# A nanobody interface with DnaC

The target is the DNA replication protein DnaC from Succinivibrionaceae.

Target sequence: MNSCTDDILKAMADRLNLTYLRDHIEEIISETSICKMNSREILQFVFKKEIERREENRIRLGIMSAHFPRRCTLNSFDFDVQPSIDMAIIRELKTLSWVESGSNILFLGPPGVGKTHLAIGFGMTAIENGYSVLFRTAEALIKELLEAQAQCKLEQKLQKLSKVKVLIIDEFGYFPVTVEGAHLLFQLVNRRYESRSTIVTSNRPVRDWGLILGDSTAATAILDRLLHHSCVLTINGDSYRLMSARKEKLLEENDK

Starting nanobody, numbered sequentially along the chain: QVQLVESGGGSVQAGGSLRLSCAASGRTFSINAMAWFRQAPGKERENVAVIYRGGFPTYYAESVKGRFTISRDNAKNTVYLQMNSLKPEDTAVYYCAANDLLGGSATYESGMDYWGQGTQVTVSS

A model of the two together, with the target as the first chain:
């Protein structure tokens, strides 16, 4: 029983910002004694515990900073209820090589098929692997840009949003985008092009995005930049394809 | 809408290499993923490799991993399949395929919207 020595160790750990060691000194001493650890094993155990605490804290802070609307992981997604999802491709995307290359992912499909769950799940995986992530609905993102412009702080906002490794834009196409909103979105997309990754979820087929963004050169430029380095994953593809095929057929009939 | 034209097929001895090319024309903006499939005599057509518009992700069938490399040149609307260390089991008709942005899974035959005519690859022992 060395409570005076334990207090000295706690003070030393606190000074070095080793908060796991500070807060768990008695548990560490007990566990290392029970396991009969030698000096090298004790040092390894202590450093490992502190590294694990720091990593857990980094992940927790990254999740808080991302502003996810809910906690979703890829492991919590039930792929058996969405057989339209290509599991071979999901496994390749889990490697996160697309984050390093600045490639984009688009999740398309009807409401309620799991697009947002997958987007958040990849965001969580990216945070766990040391990448910064932000989550925004499309409406909130554009509003944020417009407010920054009105406050003469647009450049600062664009710089911050363009630096994040993974930006998730959820629910694109649920609300119309003004011409000014589309222009601001283009500035963000252009700054992120080829250097940062964007995940977009939408219930609209990509051909409709020109209409959503307005029929302008900005809309065409946004689509070109976003899609050039992209992977499009359609969830519940048979029903989504059927609805899109019916719409395309109606458009062809109207052209006559 | 989209036409796919394969080239580069032929005969080669085991251990050799071939490079297949597939040029896309037409409404190529709508292409999401491009893939190579193959069909050996008396066998079902099978996926060989997939590449998405961004150059990632890629997918390879287990039988060709480490030997085949798929690559894509979006400026030329062309996909390539570099086939190294070829084996007699690789003998097949190789098909280029693509899905559009509305299409299904890129690793399944049923998910592909456009197909080329195929090119014969023969690997002799």
């Amino acid at each position: 029983m060395n409570s005076c020595t334990d207090d000295i160790l706690k003070a030393m750990a606190d000074r070095l910002n080793l908060t796991y060691l500070r807060d768990h000194i008695e548990e560490i001493i007990s566990e290392t004694s029970i396991c009969k650890m030698n000096s090298r094993e004790i040092l390894q155990f202590v450093f490992k515990k502190e590294i694990e605490r720091r990593e857990e804290n980094r992940i927790r802070l990254g999740i808080m900073s991302a502003h996810f609307p809910r906690r979703c992981t890829l492991n919590s997604f039930d792929f058996d209820v969405q057989p339209s999802i290509d599991m071979a491709i999901i496994r390749e995307l889990k490697t996160l090589s697309w984050v390093e290359s600045g490639s984009n992912i688009l999740f398309l499909g009807p409401p309620g098929v799991g697009k947002t769950h997958l987007a958040i799940g990849f965001g969580m995986t990216a945070i766990e692997n040391g990448y910064s992530v932000l989550f925004r609905t499309a409406e909130a993102l554009i509003k944020e840009l417009l407010e920054a412009q009105a406050q003469c702080k647009l450049e600062q906002k664009l710089q911050k949003l363009s630096k994040v490794k993974v930006l998730i834009i959820d629910e694109f196409g649920y609300f119309p985008v003004t011409v000014e909103g589309a222009h601001l979105l283009f500035q963000l997309v252009n700054r992120r092009y080829e250097s940062r990754s964007t995940i977009v979820t939408s219930n609209r087929p990509v051909r409709d995005w020109g209409l959503i963004l307005g029929d302008s050169t900005a809309a065409t430029a946004i689509l070109d930049r976003l899609l050039h380095h992209s992977c499009v994953l359609t969830i519940n593809g048979d029903s989504y394809r059927l609805m899109s095929a019916r719409k395309e057929k109606l458009l062809e009939e109207n052209d006559k | 809408q989209v036409q796919l034209v394969e080239s580069g097929g032929g005969s080669v001895q085991a251990g050799g290499s071939l490079r297949l090319s597939c040029a896309a024309s037409g409404r190529t903006f709508s292409i999401n993923a491009m893939a190579w499939f193959r069909q050996a005599p008396g066998k079902e057509r099978e996926n060989v490799a997939v590449i998405y518009r961004g150059g990632f992700p890629t997918y390879y069938a287990e039988s060709v991993k480490g030997r085949f490399t798929i690559s894509r040149d979006n400026a030329k609307n062309t996909v390539y399949l570099q086939m190294n260390s070829l084996k007699p089991e690789d003998t097949a008709v190789y098909y280029c395929a693509a899905n559009d942005l509305l299409g299904g899974s890129a690793t399944y035959e049923s998910g592909m919207d456009y197909w080329g005519q195929g090119t014969q690859v023969t690997v002799s022992s």

Every structure and effect on binding described here comes from computation rather than experiment.

## The loops facing target residues C231 to T234

The starting nanobody is our first reference. Round 1 tests P57F in CDR2, where the proline rests against the target's I89, L93 and C231. Incorporating P57F is predicted to reduce affinity sharply. The variant has no reliable placement on the target, perhaps because this hydrophobic patch needs proline's compact ring and fixed backbone.

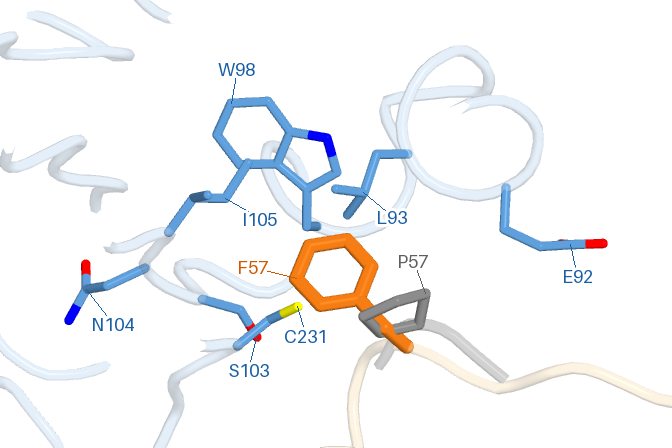
P57F overlaid on the earlier pose near target L93, W98 and C231, with the old side chain gray, the new one orange and target residues blue. In every panel, a dashed line is a polar contact in that particular model; the text goes by what most predictions agree on, which may be fewer bonds.

Round 2 tests N32Y in CDR1. The asparagine lies against target V232 and hydrogen-bonds to its backbone. In the model, N32Y strongly disfavors binding, and no dependable complex emerges. Tyrosine's hydroxyl probably reaches too far to replace the short amide.

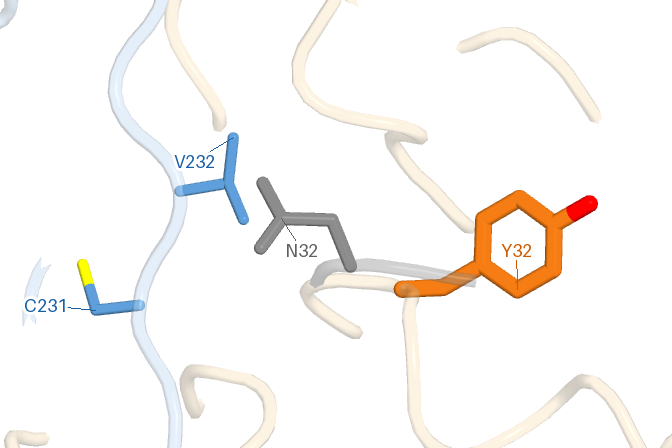
N32Y overlaid on the earlier pose beside target C231 and V232.

Round 3 makes G103A in CDR3, where the glycine only grazes target T234 and R241. One would expect this variant to bind more weakly than the reference. Its placement is uncertain, and such faint contacts explain little, though the loop may need glycine's backbone freedom.

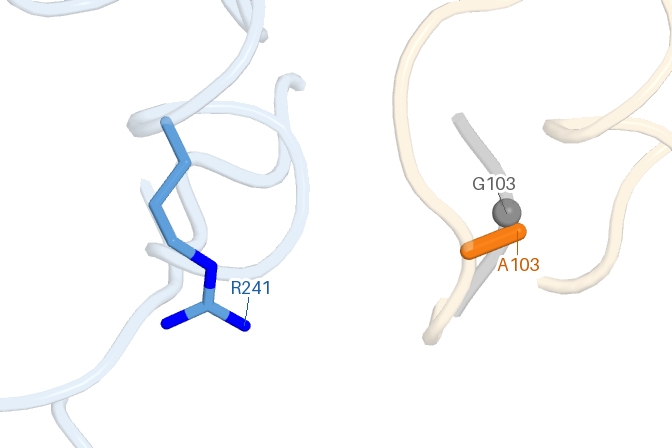
G103A near target R241.

Round 4 returns to the proline over target I89, L93 and C231 with P57V. If we introduce it, the prediction is much looser binding, again without a trustworthy pose. Valine is close to proline in size, so the ring's shape or its restraint on the loop seems to matter.

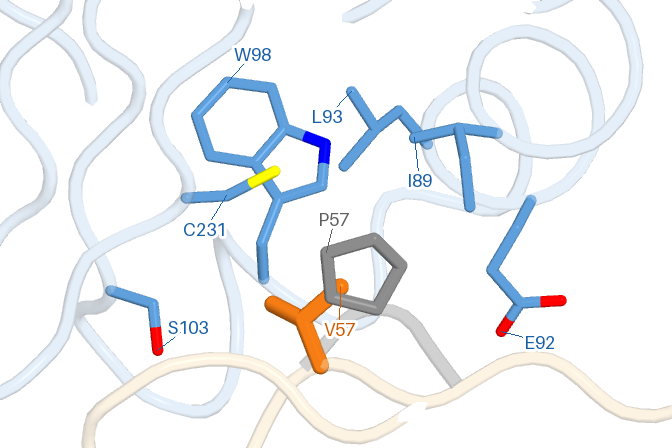
P57V among target I89, L93 and C231.

In round 5, N32V replaces the amide that bonds to the backbone of target V232. There is reason to expect that this makes binding much weaker. The binding mode is unresolved. Valine is small but cannot hydrogen-bond through its side chain, suggesting that bulk alone is not the problem here.

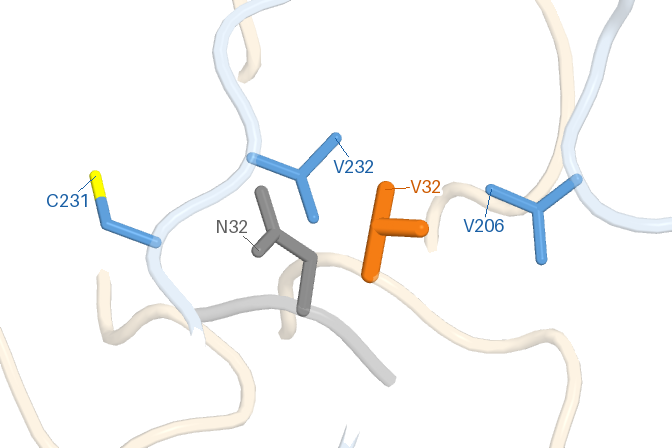
N32V near target V206, C231 and V232.

Round 6 tests Y52P in CDR2, where the tyrosine covers target I89, C231 and L233. Incorporating Y52P is predicted to reduce affinity greatly, leaving the docking in doubt. Proline would cover less of this nonpolar surface and might distort the binder's backbone.

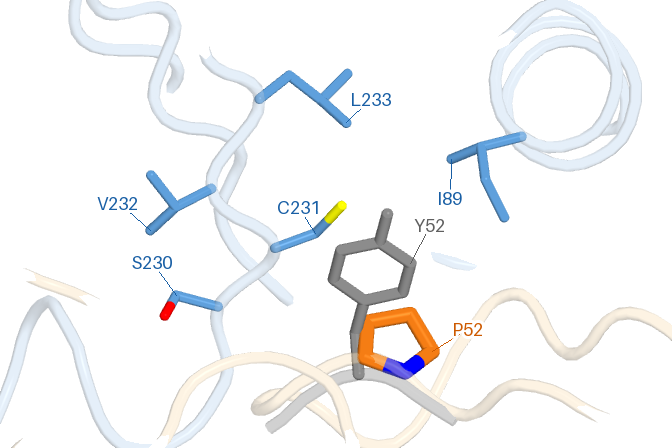
Y52P overlaid on the earlier pose near target I89, C231 and L233.

Round 7 replaces the same tyrosine, over the same target residues, with Y52W. This mutation strongly disfavors binding in the model, which finds no convincing arrangement. Since a larger aromatic also fares badly, the site likely needs tyrosine's particular shape.

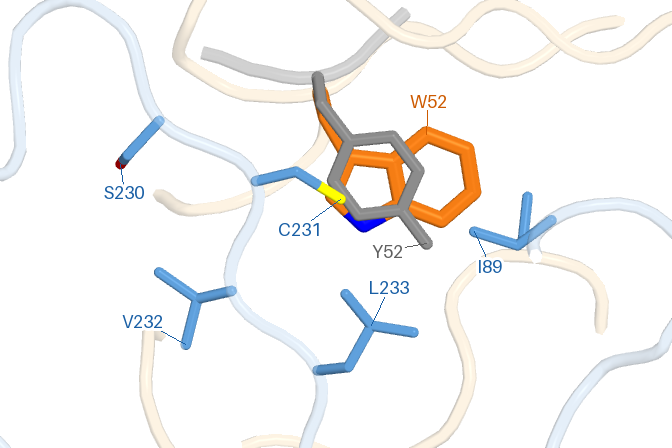
Y52W beside target I89, C231 and L233.

Round 8 tries N32F at the hydrogen bond to target V232. One would expect this variant to bind far more weakly, and its pose is unreliable. Tyrosine, valine and phenylalanine all lack asparagine's amide, whose loss is the simplest shared explanation.

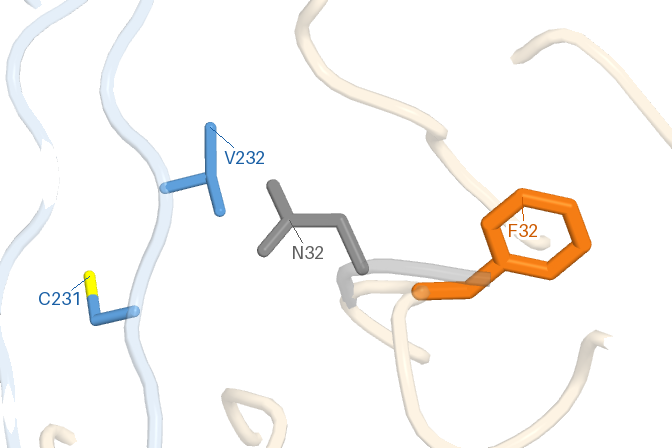
N32F overlaid on the earlier pose beside target C231 and V232.

## CDR3 and target residues D86, V206, T234 and R241

Round 9 makes S105A, removing a hydroxyl that hydrogen-bonds to target D86. If we introduce it, the prediction is much looser binding, with no well-defined complex. So small a deletion points to the bond between hydroxyl and carboxylate as a likely anchor.

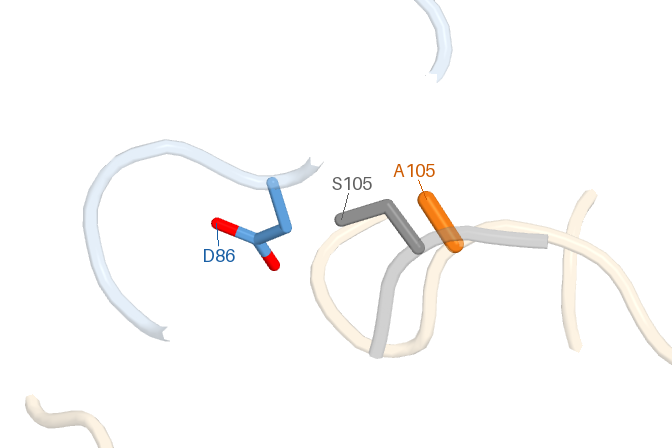
S105A beside target D86.

Round 10 tests D113S, where the aspartate forms a salt bridge with target R241. There is reason to expect that D113S makes binding stronger, and the variant becomes the reference. S113 holds no persistent target contact, and binder L101 loses its contact with target V206. These losses do not explain the gain. Exposed salt bridges often contribute little, and CDR3 may settle better without this one.

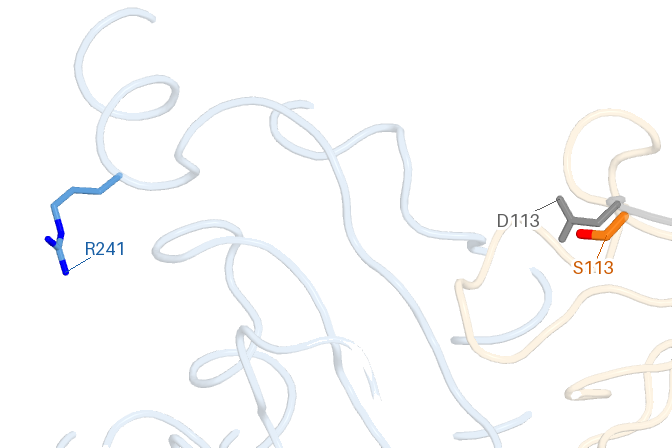
D113S near target R241.

Round 11 revisits the serine bonded to target D86 with S105P. Incorporating it is predicted to reduce affinity. The proline touches D86 without hydrogen-bonding to it. Elsewhere, binder F56 meets target L93, while binder L101 regains target V206 and adds a backbone hydrogen bond to target T234. These additions apparently do not repay the lost hydroxyl.

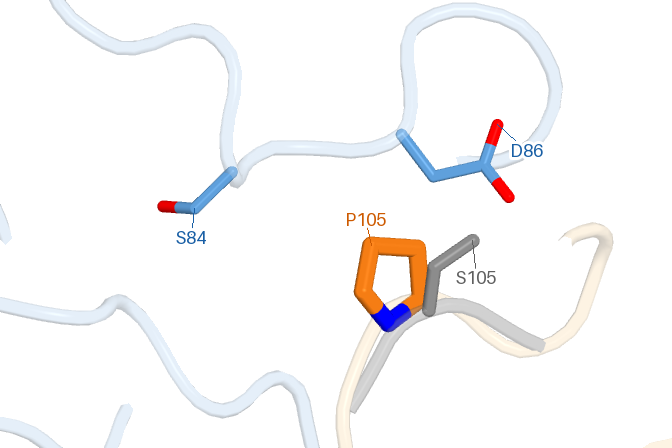
S105P near target S84 and D86, with the old binder overlaid on the new pose.

Round 12 tests L102P. In the current reference, this leucine's backbone hydrogen-bonds to target T234. The mutation strongly disfavors binding in the model. P102 still touches T234, but the bond is gone, plausibly because proline has no backbone NH to donate and restricts the loop.

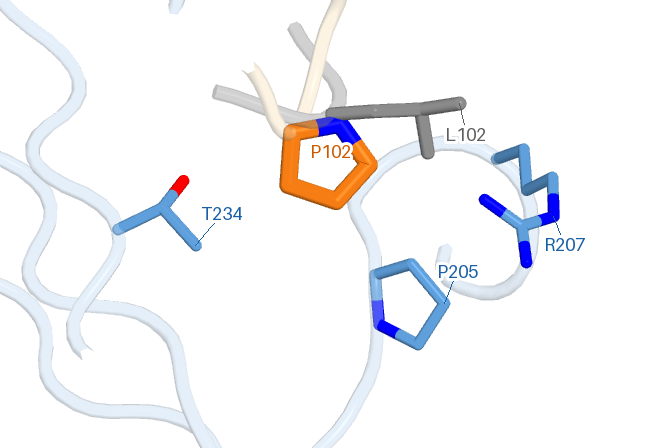
L102P near target P205, R207 and T234.

Round 13 tries L102S at the same backbone link to target T234. One would expect this variant to bind more tightly, and the new reference is D113S/L102S. The link survives, and binder G103 adds a backbone-to-backbone hydrogen bond with T234. Binder L101 trades target V232 for V206, and binder S105 nestles against target D86. Position 102 appears to work through its backbone, with a small side chain letting the loop lie closer.

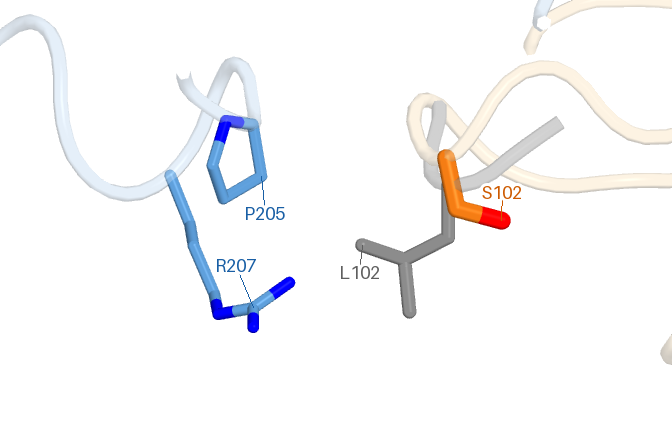
L102S near target P205 and R207.

Round 14 makes L101Y, where the leucine leans on target V206. If we introduce it, the prediction is much looser binding. Yet the tyrosine reaches target V206, L227 and V232, and its backbone bonds to target T234. CDR2 also gains contacts, from binder Y52, G54 and F56 to target L233, S230 and W98, respectively.

However, binder S102 loses its bond to target T234, binder R53 loses its bond to target L227, and F56 leaves target S101. The larger ring probably shifts both loops, so added contacts come at the expense of fit.

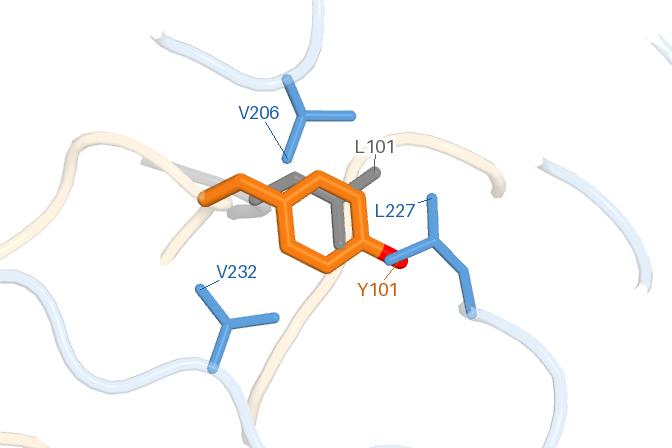
L101Y among target V206, L227 and V232.

Round 15 tests S105T, where the serine now both touches and hydrogen-bonds to target D86. There is reason to expect that this makes binding much weaker. Threonine touches D86 but forms no hydrogen bond, and binder T107 loses its backbone bond to D86. Binder F56 also moves from target S101 to W98. The extra methyl may misorient the hydroxyl, so, as with alanine and proline, losing serine's bond is the likely cost.

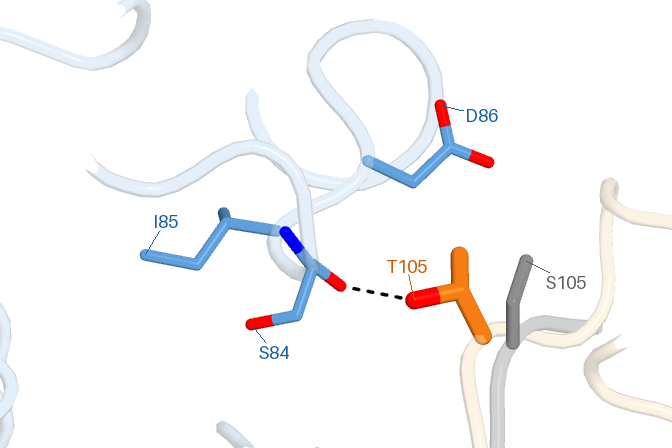
S105T beside target S84, I85 and D86.

## The flanks of CDR2

Round 16 tests R53Q. The arginine lies against target H228 and hydrogen-bonds to the backbone of target L227. Incorporating R53Q is predicted to leave affinity about the same, so the reference stays. Glutamine only brushes target residues L227 to S230, suggesting that arginine's contacts contribute little overall.

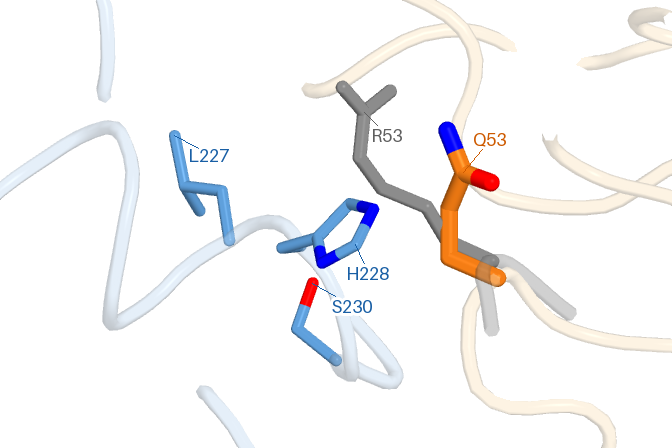
R53Q near target L227, H228 and S230.

Round 17 makes Y59S, where the tyrosine rests on target helix residues A88, I89 and E92. The mutation has a roughly neutral influence on predicted binding and is not kept. Serine merely skims those residues, and binder S105 sits less snugly against target D86. The ring's contact with the helix seems dispensable.

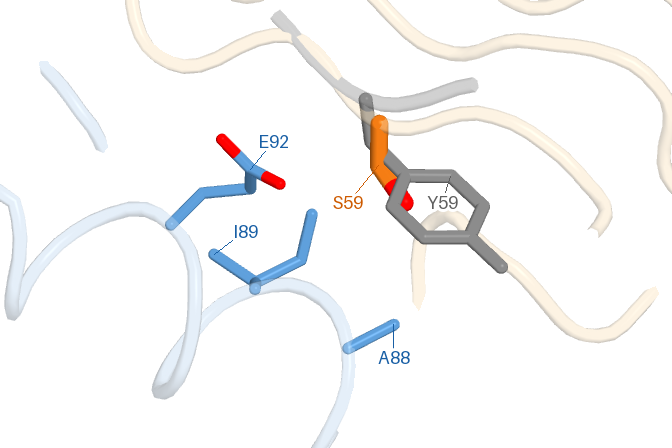
Y59S near target A88, I89 and E92.

## What this target wants

The best design overall is D113S/L102S, which has a confidently modelled interface and is predicted to bind far better than the starting nanobody.

Final sequence: QVQLVESGGGSVQAGGSLRLSCAASGRTFSINAMAWFRQAPGKERENVAVIYRGGFPTYYAESVKGRFTISRDNAKNTVYLQMNSLKPEDTAVYYCAANDLSGGSATYESGMSYWGQGTQVTVSS

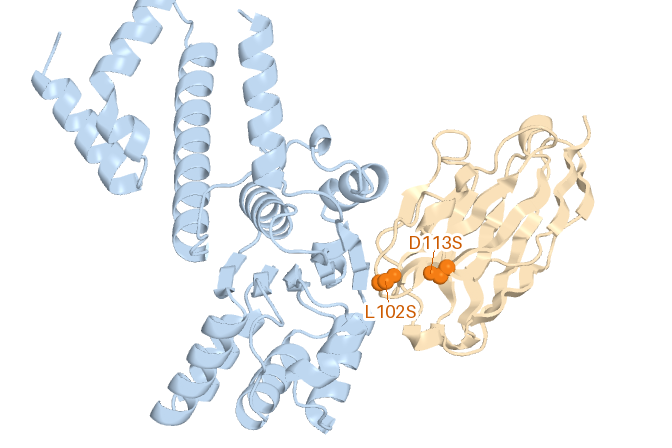
The final complex, with the target pale blue, the binder pale orange and the side chains changed from the start as orange spheres.

The predictions favor a precise fit on the target's hydrophobic patch around I89, L93 and C231, supplied by binder Y52 and P57. Neither larger rings nor the compact substitutes tried can replace them. The backbone of target V232 calls for a short amide at binder position 32, and target D86 for an unbranched serine at 105, supported by hydrogen bonds from binder A106 and T107.

Along CDR3, the predictions favor leucine at 101 against target V206, followed by serine at 102 and glycine at 103, whose backbones bond to target T234. Serine at 113 is preferred to the salt-bridging aspartate, while positions 53 and 59 tolerate the smaller polar residues tried. The changes to avoid are proline at 102, extra bulk at 101 or 103, and any that cost the hydrogen bonds to target V232 or D86, even when new contacts appear elsewhere.